# Nanobody variants against an ETS domain-containing protein

Target, an ETS domain-containing protein: NGPIQLWQFLLDLLMNPNYCHVIAWTGDGWEFKLINPDKVAELWGRQKCKPKMNYEKLSRGLRYYYDKKIIIKTAGKRYVYRFICDMKQLVMSDSPSEL

Starting nanobody, numbered sequentially along the chain: EVQLVESGGGVVQPGGSLRLSCAASGFTSNFSIMYWYRQAAGIERELIASIDSFGVTNYVDSVKGRFTISRDNSENTMYLQMNSLRAEDTGLYYCAKYDITNTDGDKSTITLRIVWGQGTLVTVSS

Predicted starting complex, target first:
Amino acid sequence: NGPIQLWQFLLDLLMNPNYCHVIAWTGDGWEFKLINPDKVAELWGRQKCKPKMNYEKLSRGLRYYYDKKIIIKTAGKRYVYRFICDMKQLVMSDSPSEL
Amino acid sequence: EVQLVESGGGVVQPGGSLRLSCAASGFTSNFSIMYWYRQAAGIERELIASIDSFGVTNYVDSVKGRFTISRDNSENTMYLQMNSLRAEDTGLYYCAKYDITNTDGDKSTITLRIVWGQGTLVTVSS
Repeated sequence: NGPIQLWQFLLDLLMNPNYCHVIAWTGDGWEFKLINPDKVAELWGRQKCKPKMNYEKLSRGLRYYYDKKIIIKTAGKRYVYRFICDMKQLVMSDSPSEL
Repeated sequence: EVQLVESGGGVVQPGGSLRLSCAASGFTSNFSIMYWYRQAAGIERELIASIDSFGVTNYVDSVKGRFTISRDNSENTMYLQMNSLRAEDTGLYYCAKYDITNTDGDKSTITLRIVWGQGTLVTVSS
């Protein structure tokens, strides 16, 4: 029950339809875009109790994942990243409907 | 390991109220969105409400204004206050939450699994 990691937080947002205009899957595998990166950073800052959080700092956290092979940046596309670890999705055929 | 336990169901007359609870335990994160579903006999489960860790809620039209979802992140518990109950609200009420986990190693595997509770029965009858 440790502190939430940035990758977990991003997945939580991606699974939440309320934030589809802030962060969204692009439709190419596990690729996602920070549609509103400042808002994503604001929400992350609220989660971590760090009110000075911004996209520059969040992006440094994402770069840490490159060596860990969890997330990489998509070359040539602004604010676009991809989960490159093995991703398993269990029992998603009856996933929650959008509200 | 991970577990959702619903409670608070029962028998009530039309116009009555019930408050459901969903206790979560064993999850690696307390921040995932939580959902209430319901299932009437012979019908697929339907999503009725959701709430995220920031308190942002959504409701299907059929329950708007009658049901209120809330959560206590410190107790990992979600609630559904159901007012002005109607016969068509009868059914088995489930909570759901994603369990997002990874395994050790140089190449982590992230697993997204929706976890369901056992359900709590709500019967609205005159």

All structures and effects on binding described here were computed, and none was measured.

## The CDR3 strand and the CDR2 polar site

Step 1 was L112I in the nanobody's CDR3, and predicted binding became much stronger. Both residues formed backbone hydrogen bonds with target K88 and L90, as paired strands do. Leucine rested against target M15, while isoleucine also reached L11 and Q89. Isoleucine branches at the beta carbon, next to the backbone, which generally suits an extended strand and may have improved the fit here. This variant became the parent, the design on which further mutations were made.

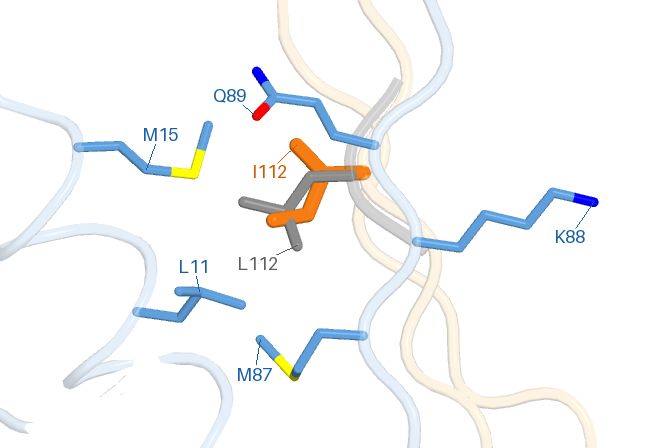
L112I beside target L11, M15 and Q89, with the old side chain gray, the new one orange and target residues blue. Only one of the repeated predictions is pictured each time, with dashes for its possible hydrogen bonds; the description keeps to bonds found in a majority of the models.

Step 2 combined S108T with I110N, and the calculation strongly disfavored the pair. Binder I110 had nestled among target W7, F83, C85 and M87, with its backbone bonded to D86 and K88. In a shifted pose, asparagine instead bonded to target W30 and the backbone of C85, and binder position 108 lost its backbone bond to D86. A polar amide in a hydrophobic site was the likely problem, though this step alone could not separate the mutations. The parent stayed.

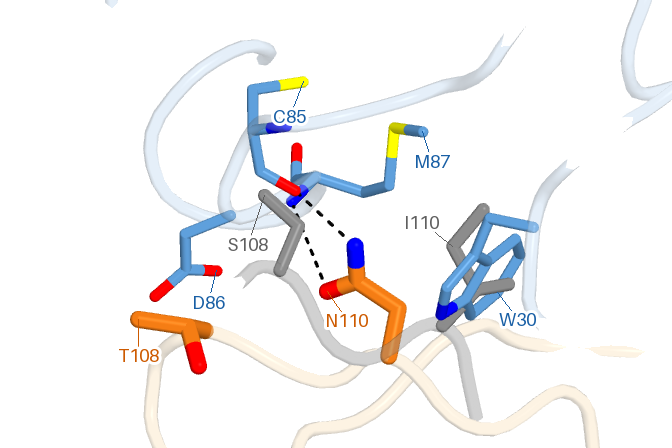
I110N and S108T near target W30, C85, D86 and M87, with the old binder laid onto the new pose.

Step 3, D52I in CDR2, was expected to hurt badly and was dropped. Aspartate had hydrogen-bonded to target N16 and Y19. Isoleucine still touched Y19, but its side chain could make no such bonds. The pose moved, and binder V56 and N58 let go of target N18, suggesting that D52 helped hold this polar patch together.

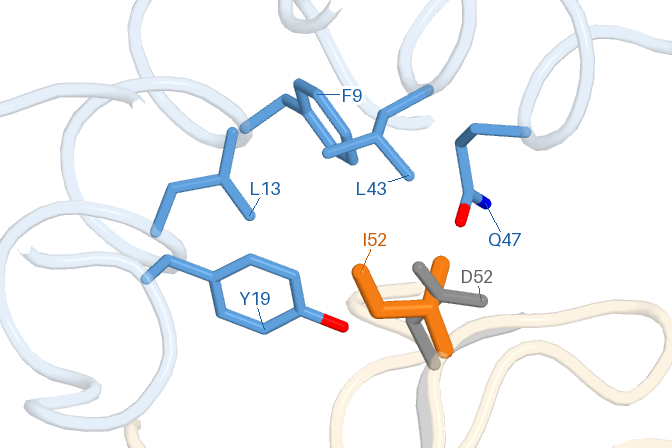
D52I with target F9, Y19 and L43, the old binder superposed on the new pose.

## Along CDR3 and its flanks

Step 4 paired T101S with I114L and left predicted binding about the same. Either residue at binder position 101 only grazed target W7. Binder I114 had brushed target L90, M92, S95 and E98, whereas leucine found no lasting contact. There was apparently little to lose at either position, and neither mutation was kept.

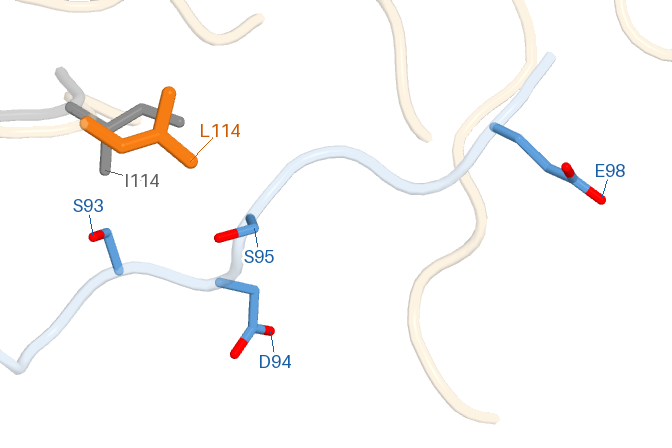
I114L near target S93, D94, S95 and E98.

In step 5, K107T came together with I114L, and the calculation was essentially indifferent. Binder K107 had leaned on target C85, which threonine only skimmed, and L114 lay loosely by target L90 and M92. The lysine's contact therefore seemed dispensable. The parent was unchanged.

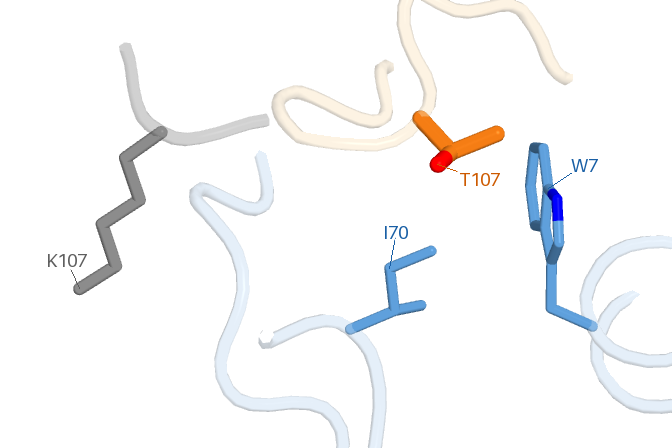
K107T with target W7 and I70, the old binder laid onto the new pose.

Step 6, I110L, made predicted binding much weaker. The contacts with target W7, F83, C85 and M87 disappeared, along with the backbone bonds to D86 and K88. In the shifted pose, leucine made only glancing contact with target L11, Q89, L90 and V91, and binder I112 lost its backbone bond to K88. Since leucine and isoleucine are isomers, the site appeared to need a particular shape as well as hydrophobicity. I110 was retained.

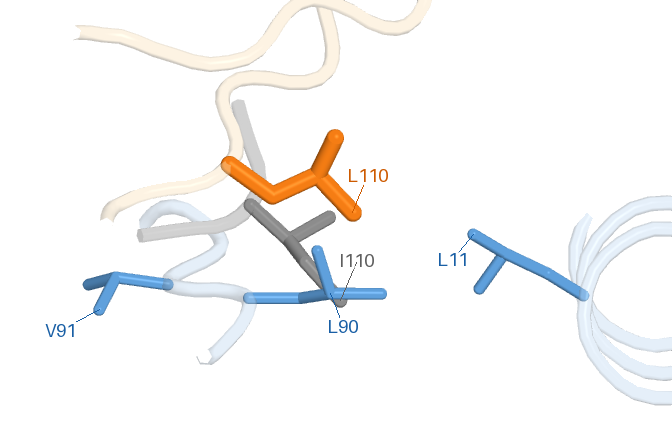
I110L with target L11, L90 and V91, the old binder overlaid on the new pose.

Step 7 introduced T109K, which was expected to hurt and was not kept. Like threonine, lysine lay against target D86 and K88, but it brought a positive charge close to K88. That repulsion plausibly outweighed any attraction to D86.

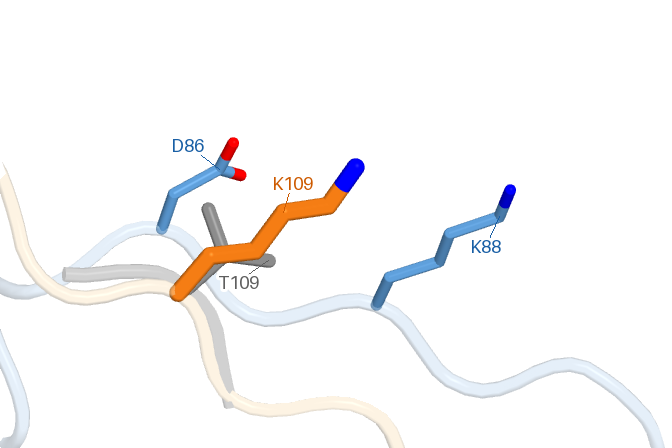
T109K beside target D86 and K88.

Step 8 tried S108T alone, and the calculation favored it. Serine had offered a backbone bond to target D86. Threonine preserved it and added packing against target I70 and C85, probably thanks to its extra methyl group. Elsewhere, binder D52 lost its packing against target Y19. The result pointed to I110N as the harmful mutation in step 2, and S108T joined L112I in the parent.

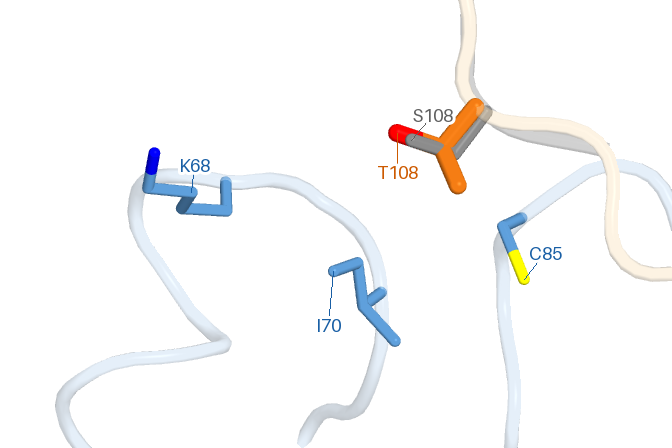
S108T with target K68, I70 and C85.

Step 9 made I112W and R113V together, and predicted binding was far weaker. In this parent, I112 touched target L11, M15, W30 and Q89. Tryptophan kept the backbone bonds, lost L11 and added target M87 and K88. Valine at 113 retained arginine's contact with target L90 and added M92, while binder T109 lost a hydrogen bond to D86. The indole may have been too bulky, but the contacts did not clearly explain so large a drop, and neither mutation could be blamed alone. Both were discarded.

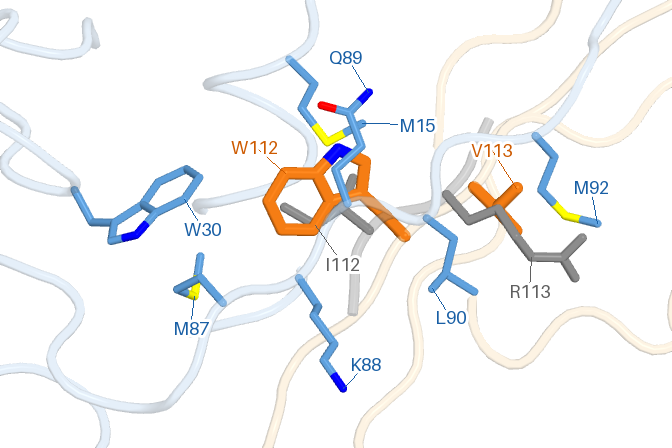
I112W and R113V among target M15, W30, Q89, L90 and M92.

## CDR2 and the edge of CDR1

Step 10, D52T, was strongly disfavored by the calculation. Aspartate had bonded to target N16 and Y19, but the variant could not be placed reliably on the target, so its contacts were unknown. Taken with D52I, this suggested that the site needed the carboxylate or tolerated beta branching poorly. The parent kept D52.

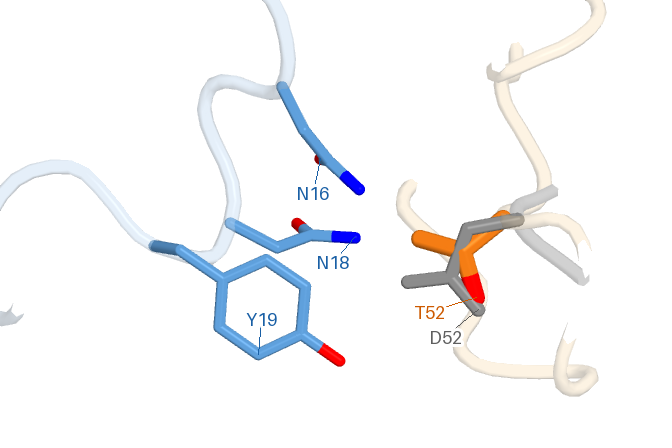
D52T near target N16, N18 and Y19, with the variant laid onto the earlier design's pose.

Step 11 was F27S in CDR1, with no appreciable effect on predicted binding. Both residues made only faint contact with target N1, so the aromatic ring apparently contributed little to the interface. Binder L47 picked up target L99, and binder D52 lost its bond to Y19. The mutation was not carried forward.

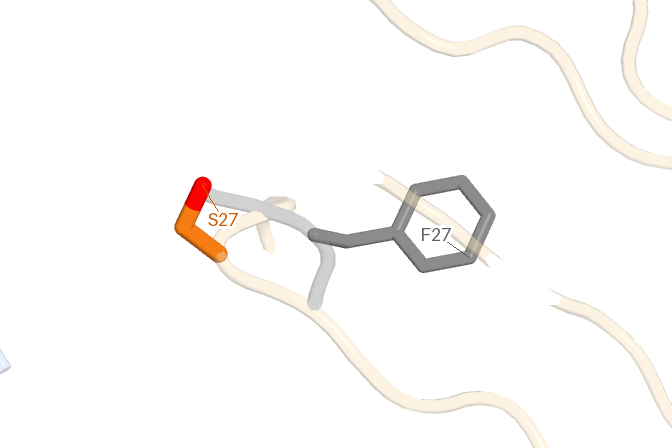
F27S, with no target residue close enough to be drawn.

## The CDR3 strand and contacts near target W7, D12 and M15

Step 12 combined T109L and I110L, which were expected to hurt severely. Binder T109 had sat against target D86 and K88, and I110 against the hydrophobic cluster around target F83. No trustworthy pose emerged for the variant. I110L had been very damaging alone and could account for this, leaving the effect of T109L unknown. Neither was adopted.

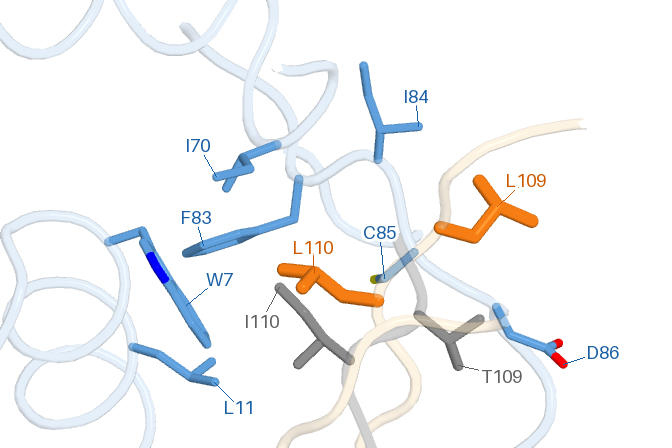
I110L and T109L with target W7, F83, C85 and D86.

With T108M in step 13, predicted binding stayed about level. Methionine kept the backbone bond to target D86 and the contact with I70, while exchanging C85 for W7. The position seemed to have room for a longer side chain without profiting from it, so T108 remained.

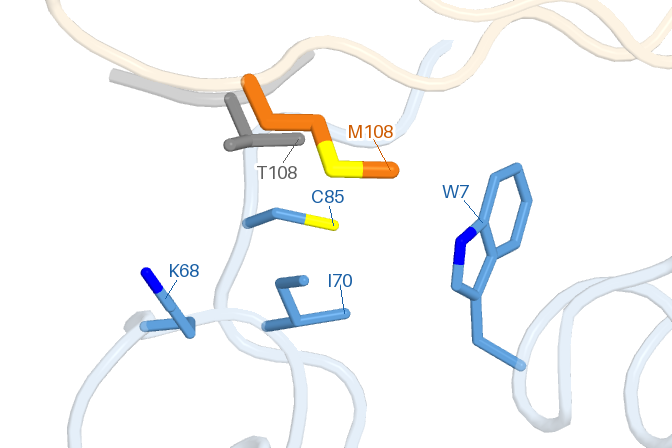
T108M with target W7, K68, I70 and C85.

Step 14 brought in Y35R in CDR1 and N102R in CDR3, and predicted binding was stronger. Binder Y35 had hydrogen-bonded to the backbone of target M15, whereas R35 only brushed M15 and P17. R102 lay against target W7, as asparagine had. Binder R113 gained contact with target M92, while binder I33 lost N16 and T109 lost its hydrogen bond to D86. Arginine beside tryptophan can form a cation–pi interaction, but the contacts offered no clear explanation, and neither mutation was tested alone. Both entered the parent.

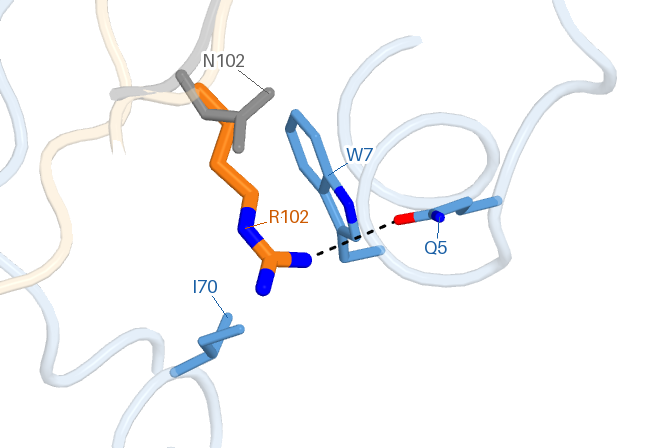
N102R beside target Q5, W7 and I70.

Step 15, T108I, was neither favored nor disfavored, and the parent stood. Isoleucine reproduced threonine's contacts with target I70, C85 and D86, with some reshuffling elsewhere. Threonine, methionine and isoleucine all reached I70, which serine had not, so nonpolar contact there probably mattered more than a hydroxyl.

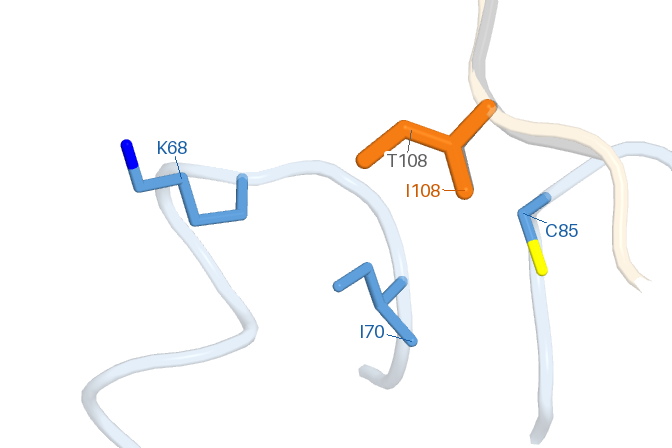
T108I near target K68, I70 and C85.

Step 16 made T109V, and predicted binding hardly moved. Valine has nearly the shape of threonine and rested on the same target residues, D86 and K88. The hydroxyl thus appeared optional here too. T109 stayed in the parent.

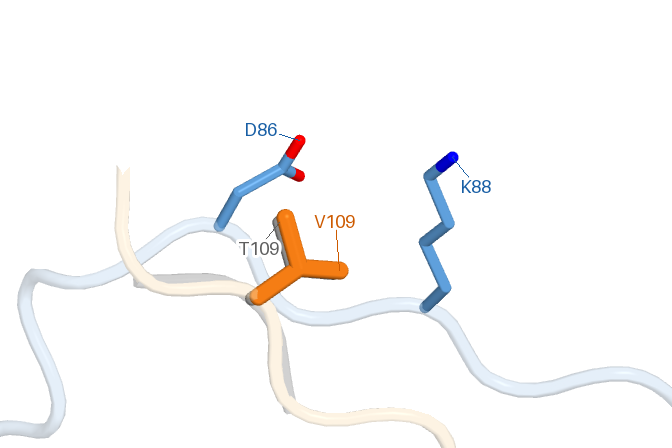
T109V alongside target D86 and K88.

Step 17, S32G in CDR1, was expected to make little difference. Serine's hydrogen bond to target D12 gave way to a marginal contact. Such a bond may gain little over bonding to water, which would explain the tolerance. The mutation was left out.

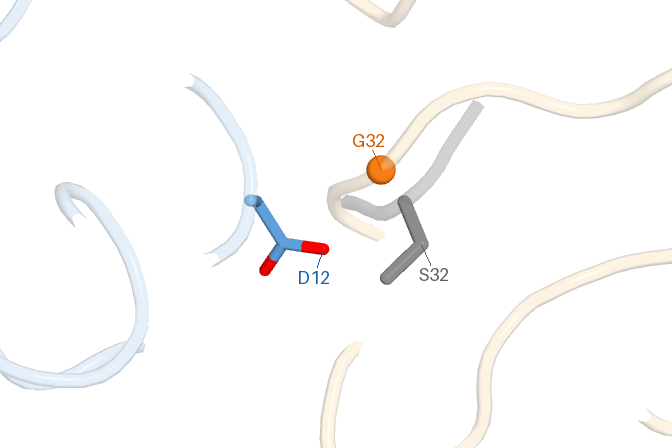
S32G next to target D12.

Step 18 was the reversion I112L, and the calculation disfavored it. Leucine held the backbone bonds to target K88 and L90 and still touched L11 and M15, but it lost W30 and Q89. As in step 1, only isoleucine reached Q89, supporting the idea that its shape fitted better. I112 was kept.

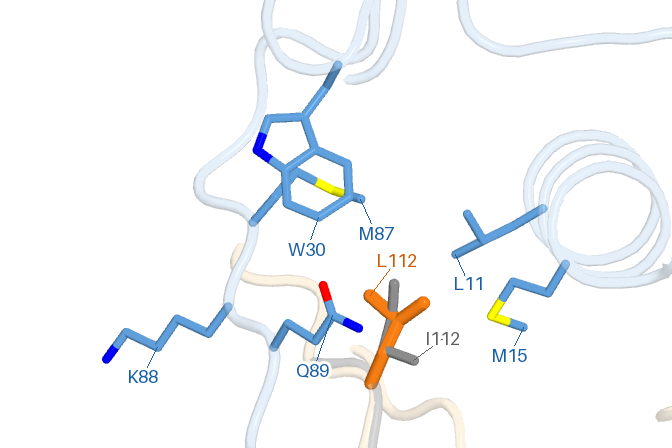
I112L among target L11, M15, W30 and Q89.

## The whole interface

The best design was the parent from step 14, carrying Y35R, N102R, S108T and L112I. Its predicted binding was far stronger than that of the start, and its interface was modelled with confidence.

Final sequence: EVQLVESGGGVVQPGGSLRLSCAASGFTSNFSIMRWYRQAAGIERELIASIDSFGVTNYVDSVKGRFTISRDNSENTMYLQMNSLRAEDTGLYYCAKYDITRTDGDKTTITIRIVWGQGTLVTVSS

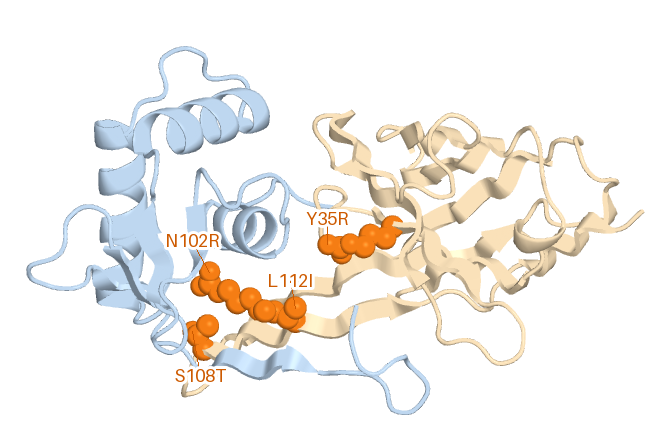
The final complex, with the target pale blue, the binder pale orange and side chains that differ from the start as orange spheres.

Above all, the predictions favored a CDR3 strand whose positions 108, 110 and 112 paired with the backbone of target D86, K88 and L90. Isoleucine was preferred at 110, against target W7, F83, C85 and M87, and at 112, against L11, M15, W30 and Q89. Binder position 108 did best with enough nonpolar surface to reach target I70, and 109 accepted a small, neutral, branched residue. In CDR2, the calculation favored aspartate at 52, facing target N16 and Y19. Arginines at binder positions 35 and 102 were favored as a pair, while the changes tried at 27, 32, 101, 107 and 114 mattered little.

The predictions argued against leucine at binder position 110 or 112, isoleucine or threonine at 52, and lysine at 109 beside target K88. They also disfavored I112W combined with R113V and, by inference, a polar side chain at 110.